# Changing an antibody against PapB

The target is PapB, the major pilus subunit operon regulatory protein of Enterobacterales: MTIQSLSNIFSCAHRLIPGNTNQEHLRLLIDISTIRSDKIINALNDYFVLGESRANVCEKYNVNQGYLSLKIRELQGLSAQVYNLFPYYA

The starting antibody Fv, numbered sequentially along each chain, is: VH: QVQLQQWGAGLLKPSETLSLTCAVYGGSLRDSRLSWIRQPPGKGLEWIGEIFYSGVTNYNPSLKSRVTISVDTSKNQFSLKLSSVTAADTAVYYCARRSATETTSLLRNWGQGTLVTVSS VL: DVVMTQSPLSLPVTPGEPASISCRSSQSLGPNPDDIDLDWYLQKPGQSPQLLIYLVSDRLSGVPDRFSGSGSGTDFTLKISRVEAEDVGVYYCMQNQDIPATFGQGTKVEIK

Co-folded model of the target and the binder:
């Protein structure tokens, strides 16, 4: 296993997988984010925890799909930042 | 109408730090994804990285050790620093903004571009 | 990195006729096949890029309806139903699904 292989494994560890994200994990990330709208929080839960499509959650909660995409990308960046801090608390 | 204006030194020597600033006029940085993209002369576009209003950053892994993107919310500005430049960093550098709200359409704005030349 | 490959790289067109540009990704975009974060940009000569299409098929406000995007999996297409002189320039696809965001190499559209 190369150094690049190990780096790729660690990079993947922080990635939130739609439909396969732990509900408490997502809740904790949202808590340290600036996201406070119930509509967006519900859309993110349906997307990341339940695996609903972006189009479906946007229709369901009347949320702009471009805005949801911005928040999804921001949360992935936040997750990576939290992951990078982990060695200093472990 | 939102406009992005960018500035910074356009001629650098190898090993210096590239420093560019982008100001956003006519719009807020809130709910914005703020990006830097570069284009070597006659070549395609390369994404450098981005920053959100919250301070969350994402960087191109190929540049991550040399790149810092920051936001100054009081001035409605964001900036790029790229350390230890070489001739391979010669390019037109663009700032760009992608924004939306819960109920409004996506907006995408680009700065005018700044040619940065790294001499030999 | 997700590599985006455009075809053709050069596309001479006759005004009034349709044009089609292909973009292929090195891997499927995103964990949900129906949710793909892919943009199309136009860079007119001497100008900054401008967004035309986002999320595969959504036109940005103010973009004429002669521009349409489609695709899924690894294959994406931008179509111009009737090319006009103002449509010349270099077209880029870009994926935002992964980090880093990556562009195709560009398709130069010009009047023949």
């Amino acid at each position: 296993m190369t150094i690049q292989s190990l780096s790729n494994i660690f990079s993947c560890a922080h990635r939130l997988i739609p439909g396969n994200t732990n509900q408490e994990h997502l809740r904790l990330l949202i808590d340290i984010s600036t996201i406070r709208s119930d509509k967006i929080i519900n859309a993110l839960n349906d997307y990341f925890v339940l695996g609903e499509s972006r189009a479906n959650v946007c229709e369901k909660y009347n949320v702009n799909q471009g805005y949801l995409s911005l928040k999804i990308r921001e949360l992935q960046g936040l997750s990576a930042q939290v992951y990078n801090l982990f060695p200093y608390y472990a | 109408q939102v406009q992005l204006q960018q500035w910074g030194a356009g001629l650098l020597k190898p090993s210096e730090t590239l420093s560019l600033t982008c100001a956003v006029y006519g719009g807020s940085l809130r709910d914005s994804r703020l990006s830097w993209i570069r284009q070597p002369p006659g070549k395609g576009l390369e994404w450098i990285g981005e920053i959100f209003y919250s301070g969350v950053t994402n960087y191109n892994p190929s540049l991550k050790s040399r790149v810092t993107i920051s936001v100054d919310t009081s001035k409605n500005q964001f900036s790029l620093k790229l350390s230890s430049v070489t001739a391979a960093d010669t390019a037109v550098y663009y700032c760009a903004r992608r924004s939306a709200t819960e109920t409004t359409s996506l907006l995408r704005n680009w700065g005018q571009g700044t040619l940065v030349t790294v001499s030999s | 990195d997700v590599v985006m490959t455009q075809s053709p790289l050069s596309l001479p067109v006759t005004p009034g006729e349709p044009a089609s540009i292909s973009c292929r990704s090195s891997q499927s975009l995103g964990p949900n096949p129906d949710d793909i974060d892919l943009d199309w940009y136009l860079q007119k000569p001497g100008q900054s890029p401008q967004l035309l299409i986002y999320l595969v098929s959504d036109r940005l406000s103010g973009v004429p309806d002669r521009f349409s995007g489609s695709g899924s999996g690894t294959d994406f297409t931008l179509k111009i139903s009737r090319v006009e002189a103002e449509d010349v320039g270099v077209y880029y696809c870009m994926q935002n699904q992964d980090i880093p965001a990556t562009f195709g190499q560009g398709t130069k559209v010009e009047i023949k």

Every structure and binding outcome here comes from prediction, and none from measurement.

## Heavy-chain V to I at position 56; light-chain I to N at position 99 and A to K at position 101

Heavy-chain V56, in CDR-H2, rests against target E74, G77 and L78. Light-chain I99 and A101, in CDR-L3, graze target R73.

This variant is a far poorer predicted binder, with no reliable placement on the target, so we keep the parent sequence. A lysine near target R73 could repel it, although we cannot separate the changes.

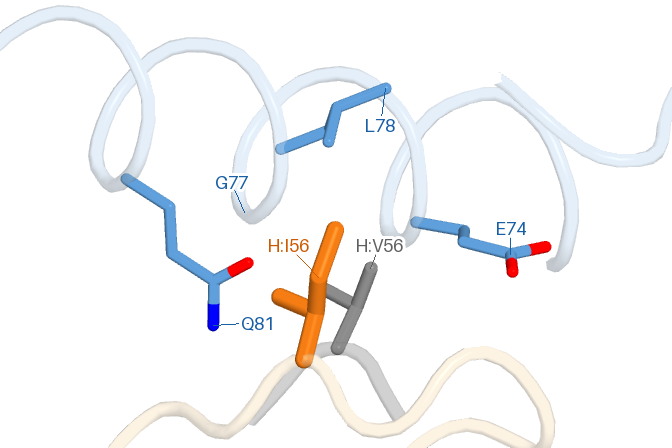
Heavy-chain V to I at position 56, overlaid on the earlier pose near target E74, G77, L78 and Q81, with the old side chain gray, the new one orange and target residues blue. Only one of the repeated predictions is pictured each time, with dashes for its possible hydrogen bonds; the text goes by what most predictions agree on, which may be fewer bonds.

## Heavy-chain R to W at position 33 and G to E at position 55; light-chain D to K at position 98

Heavy-chain R33, in CDR-H1, lies against target L70 and R73, despite sharing the latter's charge. Heavy-chain G55 brushes target Q81. Light-chain D98 forms a salt bridge with target R15 and a backbone hydrogen bond to R73.

Predicted affinity falls steeply, and no convincing complex emerges. Reversing a charge beside these arginines is one plausible cause, and bulky tryptophan another.

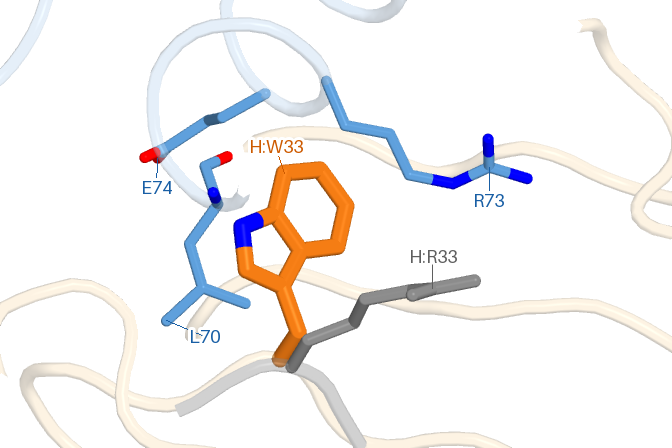
Heavy-chain R to W at position 33, overlaid on the earlier pose beside target L70, R73 and E74.

## Heavy-chain S to R at position 54, T to V at position 101 and T to R at position 103

Heavy-chain S54 hydrogen-bonds to target E74. In CDR-H3, both threonines skim target N64, and T101 also skims target Y67.

The modelled interface deteriorates badly, leaving the pose uncertain. The long arginines may not fit, and they bring positive charge to an already basic site.

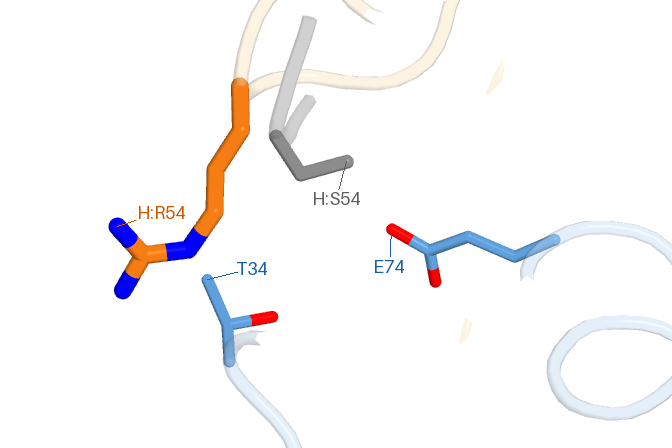
Heavy-chain S to R at position 54, overlaid on the earlier pose near target T34 and E74.

## Heavy-chain S to L at position 105

This CDR-H3 serine makes only glancing contact with target N64.

The variant is expected to be a weaker binder, so the serine stays. Leucine finds no lasting partner, suggesting that it adds hydrophobic bulk with nothing to bury it against.

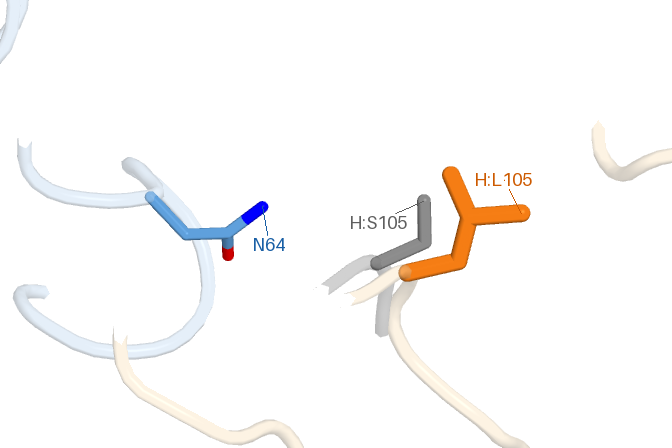
Heavy-chain S to L at position 105, with target N64.

## Light-chain L to F at position 29

This CDR-L1 leucine has no consistent contact with the target.

Predicted affinity rises, and the variant becomes the parent sequence. Phenylalanine has no consistent contact either, and light-chain D35 loses a backbone hydrogen bond to target R54. The contacts do not explain the gain.

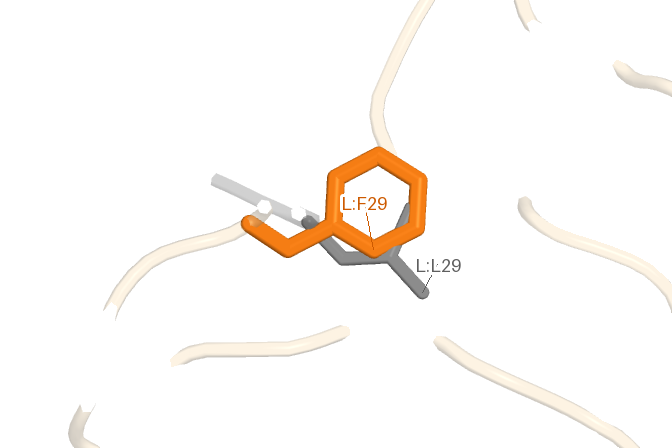
Light-chain L to F at position 29, with no target residue near enough to draw.

## Heavy-chain V to I at position 56 and T to D at position 101; light-chain G to V at position 30

Heavy-chain V56 covers target E74, G77 and L78, while heavy-chain T101 grazes target N64 and Y67. Light-chain G30 has no regular partner.

We get a much poorer predicted binder and set it aside. The changed positions keep their contact patterns. Elsewhere, light-chain D35 gains a salt bridge to target R54, but heavy-chain R33 leaves target L70 and heavy-chain T57 loses its hydrogen bond to target Q81. The cause is unclear.

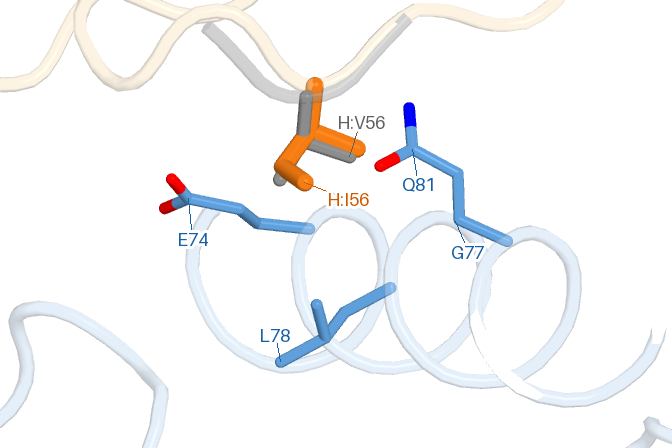
Heavy-chain V to I at position 56, beside target E74, G77, L78 and Q81.

## Heavy-chain V to I at position 56; light-chain P to S at position 100 and A to S at position 101

Heavy-chain V56 again starts against target E74, G77 and L78. Light-chain P100 makes no sustained contact, and light-chain A101 just reaches target R73.

The modelled interface improves, and we carry all three changes forward. Heavy-chain I56 keeps target G77 and L78. Light-chain S101 now hydrogen-bonds to target R73, as does the backbone of light-chain I99, although light-chain D37 loses its bonds to target R54 and S69.

A new hydroxyl and the removal of a rigid proline may help CDR-L3 settle around the arginine. Isoleucine is evidently tolerated, making it a less likely cause of the earlier setbacks.

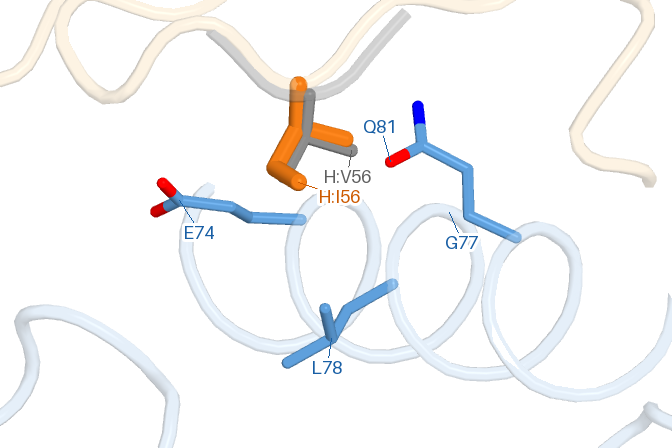
Heavy-chain V to I at position 56, with target E74, G77, L78 and Q81.

## Heavy-chain T to H at position 104; light-chain D to I at position 35 and I to Y at position 99

Heavy-chain T104 hydrogen-bonds through its backbone to target N64. Light-chain D35 bonds to the backbone of target R54. Light-chain I99 leans on target Q76, with its backbone bonded to R73.

This is expected to be a far weaker binder, and it has no dependable pose. Isoleucine cannot supply aspartate's side-chain hydrogen bond, and either new ring might crowd the interface.

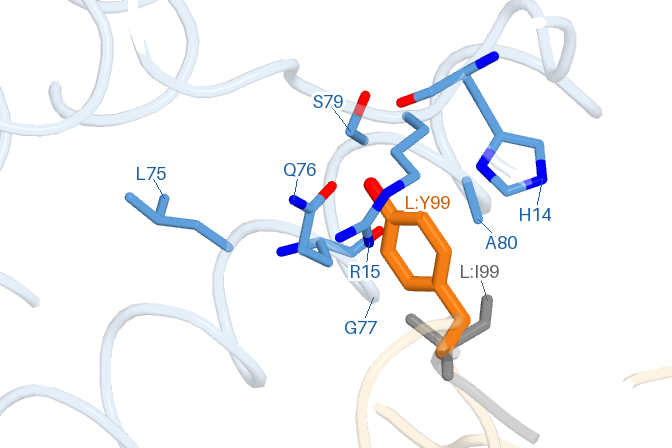
Light-chain I to Y at position 99, overlaid on the earlier pose near target H14, R15 and Q76.

## Heavy-chain S to T at position 54 and E to Y at position 102; light-chain Q to Y at position 97

Heavy-chain S54 bonds to target E74, and light-chain Q97 brushes target I9 and R15. Heavy-chain E102 hydrogen-bonds to target S37, pairs with K39, lies against I40 and Y67, and meets N64 backbone to backbone.

Predicted affinity falls sharply. Heavy-chain T54 keeps its bond, and light-chain Y97 engages target F10 and R15. But heavy-chain Y102 merely skims target N64, Q65 and G66, and heavy-chain D31 loses its salt bridge to target K71. Losing the glutamate's network probably outweighs the gains.

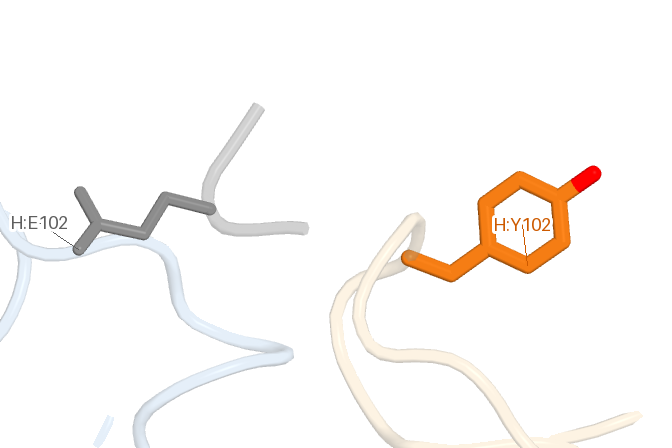
Heavy-chain E to Y at position 102, with the old binder overlaid on the new pose and no target residue near enough to draw.

## Heavy-chain T to D at position 104; light-chain G to V at position 30 and Q to E at position 97

Heavy-chain T104 has its backbone bond to target N64. Light-chain G30 lacks a steady partner, and light-chain Q97 lightly touches target I9 and R15.

The result is a better predicted binder and our new parent sequence. Heavy-chain D104 retains the backbone bond. Light-chain V30 meets target P18, and light-chain E97 forms salt bridges with target R15 and R54. Light-chain V2, Q27 and S28 also settle onto the patch formed by target I9 and F10.

An acid between arginines and added hydrophobic contact both make chemical sense, though neither is tested alone.

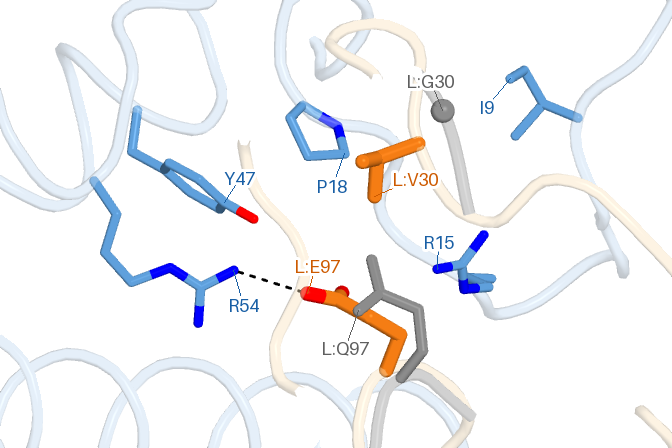
Light-chain Q to E at position 97 and G to V at position 30, with target I9, R15, P18, Y47 and R54.

## Heavy-chain I to V at position 56, T to S at position 103 and D to T at position 104

Heavy-chain I56 covers target G77 and L78. Heavy-chain T103 grazes target N64, to which heavy-chain D104 bonds through its backbone.

Predicted affinity is essentially unchanged, so the parent sequence stands. Heavy-chain V56 regains target E74, heavy-chain S103 has no steady contact, and heavy-chain T104 keeps the backbone bond. Undoing these earlier heavy-chain changes appears to cost little, which points to the light chain as the source of those gains.

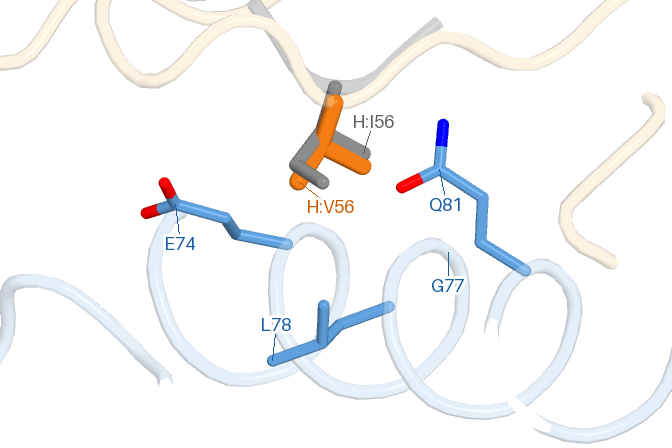
Heavy-chain I to V at position 56, near target E74, G77, L78 and Q81.

## Light-chain F to V at position 29

By now, this phenylalanine's backbone hydrogen-bonds to target R15.

The modelled interface holds level, and we retain phenylalanine. Valine makes the same bond, while light-chain V2 and Q27 shift from target F10 to I9. In this setting the ring seems dispensable.

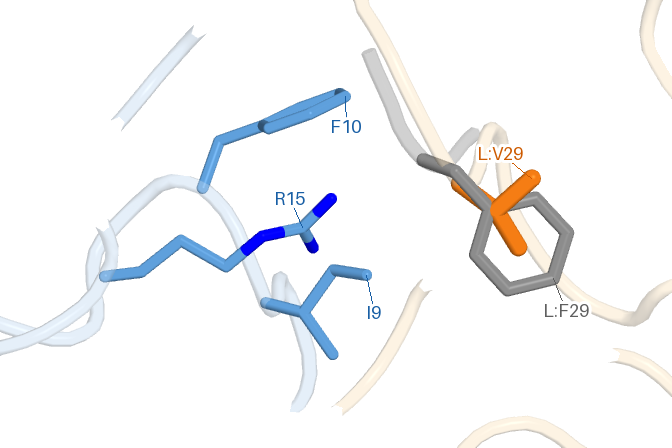
Light-chain F to V at position 29, with target I9, F10 and R15.

## Heavy-chain N to H at position 58 and E to S at position 102; light-chain D to L at position 37

Heavy-chain N58 skims target R73 and G77. Heavy-chain E102 engages target S37, K39, I40, N64 and Y67, and light-chain D37 pairs with target R54.

We should expect a much weaker binder, for which no trustworthy pose is found. Removing acids that pair with the target through both chains is the likeliest explanation.

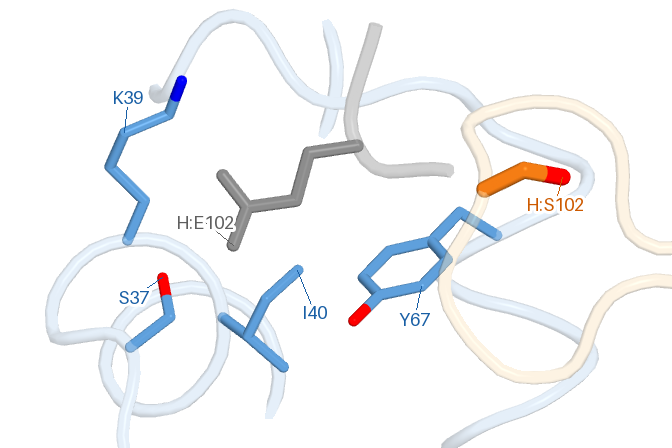
Heavy-chain E to S at position 102, overlaid on the earlier pose beside target S37, K39, I40 and Y67.

## Heavy-chain L to N at position 106

This CDR-H3 leucine now only brushes target N64 and G66.

Predicted affinity hardly moves, and the change is not kept. Asparagine hydrogen-bonds to target N64, while heavy-chain R98 loses contact with target L70. These effects may offset each other.

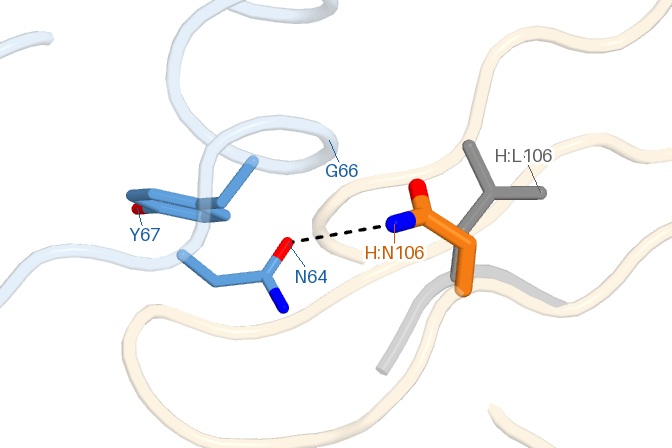
Heavy-chain L to N at position 106, near target N64, G66 and Y67.

## Heavy-chain A to V at position 100; light-chain D to N at position 37 and S to A at position 101

Heavy-chain A100 sits against target Y67. Light-chain D37 has its salt bridge to target R54, and light-chain S101 its hydrogen bond to target R73.

The modelled interface deteriorates severely. Both light-chain bonds disappear, and heavy-chain V100 meets target G66 instead of Y67. Heavy-chain D31 and E102 also lose their salt bridges to target K71 and K39. The branched valine may displace CDR-H3, compounding the light-chain losses.

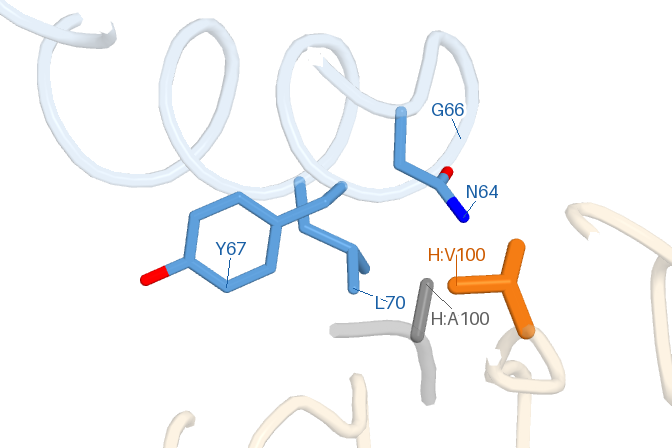
Heavy-chain A to V at position 100, with target N64, G66, Y67 and L70.

## Heavy-chain E to S at position 50; light-chain S to T at position 28 and D to Y at position 35

Heavy-chain E50 pairs with target R73. Light-chain S28 touches target I9 and bonds backbone to backbone with F10. Light-chain D35 lies against target S53 and holds R54 through hydrogen bonds and a salt bridge.

This variant is a poorer predicted binder. Light-chain T28 adds bonds to target N8, and light-chain Y35 contacts target R54, A55 and Q65. However, heavy-chain S50 loses target R73, and heavy-chain R33 leaves target L70 and R73. The new contacts probably cannot replace the lost charge pairing.

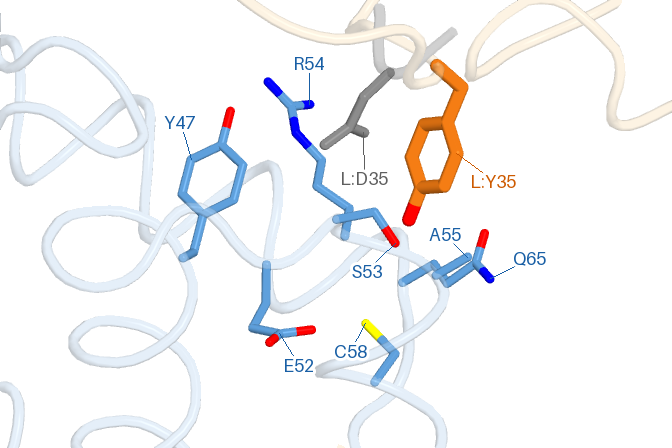
Light-chain D to Y at position 35, near target S53, R54, A55 and Q65.

## Heavy-chain N to L at position 58

This CDR-H2 asparagine makes slight contact with target R73 and G77.

The variant is a comparable predicted binder, so asparagine remains. Leucine fits more closely against both residues, but extra packing here apparently adds little.

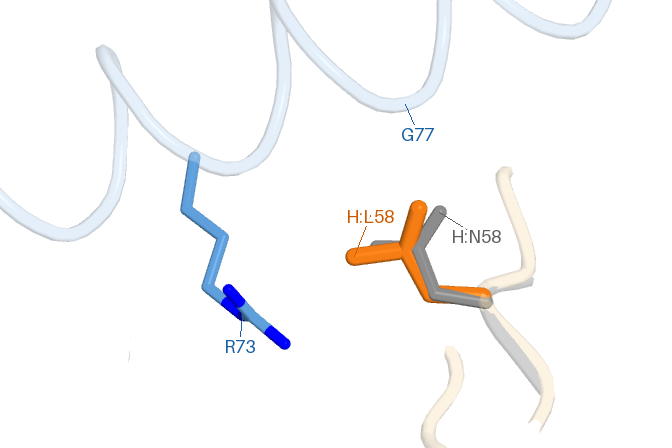
Heavy-chain N to L at position 58, beside target R73 and G77.

## Light-chain N to W at position 96, E to Y at position 97 and I to D at position 99

Light-chain N96 and I99 both bond to target R73 through their backbones, and I99 also rests on target H14 and Q76. Light-chain E97 bridges target R15 and R54.

Predicted affinity falls a long way. Light-chain W96 lies against target S69 and R73, and the backbone of light-chain Y97 bonds to R73, but light-chain D99 makes only faint contact. The salt bridges from position 97 vanish, as does light-chain packing on target I9 and F10. The larger rings may rearrange CDR-L3 at the expense of these contacts.

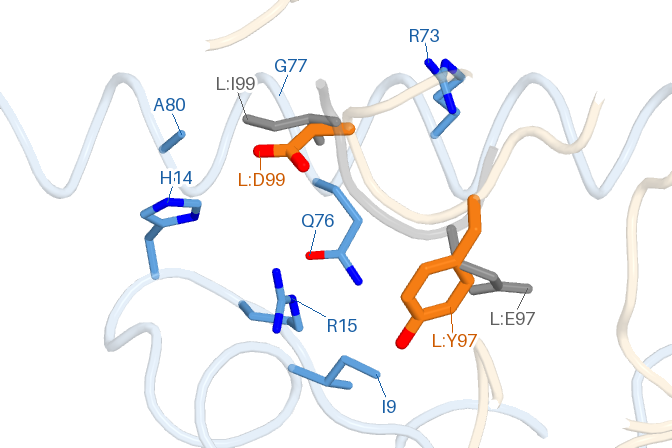
Light-chain I to D at position 99 and E to Y at position 97, near target I9, H14, R15, R73 and Q76.

## The resulting sequence and what PapB asks of a binder

The best design overall is the variant that introduces light-chain E97, a far better predicted binder than the start, with a confidently modelled interface. It carries heavy-chain I56 and D104, and light-chain F29, V30, E97, S100 and S101.

Its sequence is: VH: QVQLQQWGAGLLKPSETLSLTCAVYGGSLRDSRLSWIRQPPGKGLEWIGEIFYSGITNYNPSLKSRVTISVDTSKNQFSLKLSSVTAADTAVYYCARRSATETDSLLRNWGQGTLVTVSS VL: DVVMTQSPLSLPVTPGEPASISCRSSQSFVPNPDDIDLDWYLQKPGQSPQLLIYLVSDRLSGVPDRFSGSGSGTDFTLKISRVEAEDVGVYYCMQNEDISSTFGQGTKVEIK

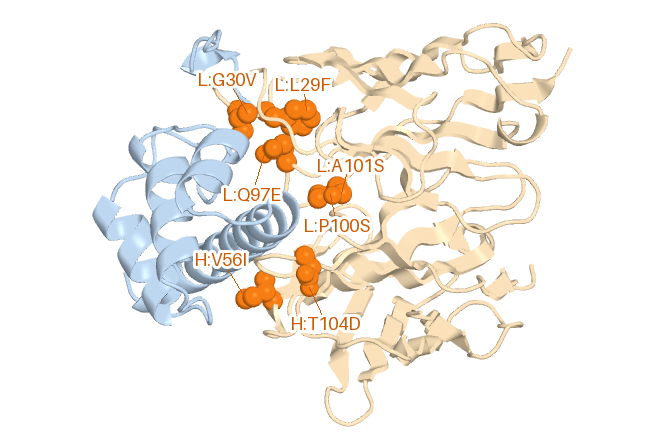
The final complex, with the target pale blue, the binder pale orange and side chains that differ from the start as orange spheres.

The predictions favor acids placed against this target's basic residues. On the heavy chain, D31 meets target K71, E50 meets target R73, and E102 meets target K39. On the light chain, D35 and D37 meet target R54, and E97 reaches both target R15 and R54.

Around target R73, they favor a small hydroxyl at light-chain 101 and a CDR-L3 backbone positioned to hydrogen-bond. Modest hydrophobic side chains suit light-chain 30 against target P18, light-chain 99 against target H14 and Q76, and heavy-chain 56 against target G77 and L78. Heavy-chain 100 seems best left small beside target Y67, and CDR-L1 best kept along target I9 and F10. Heavy-chain 58 and 106 and light-chain 29 allow some variation.

The predictions discourage removing paired acids, adding positive charge, putting large rings into CDR-L3 or heavy-chain 102, and placing leucine at heavy-chain 105. Apart from that leucine, these warnings come from combined changes, so each position's share remains an inference.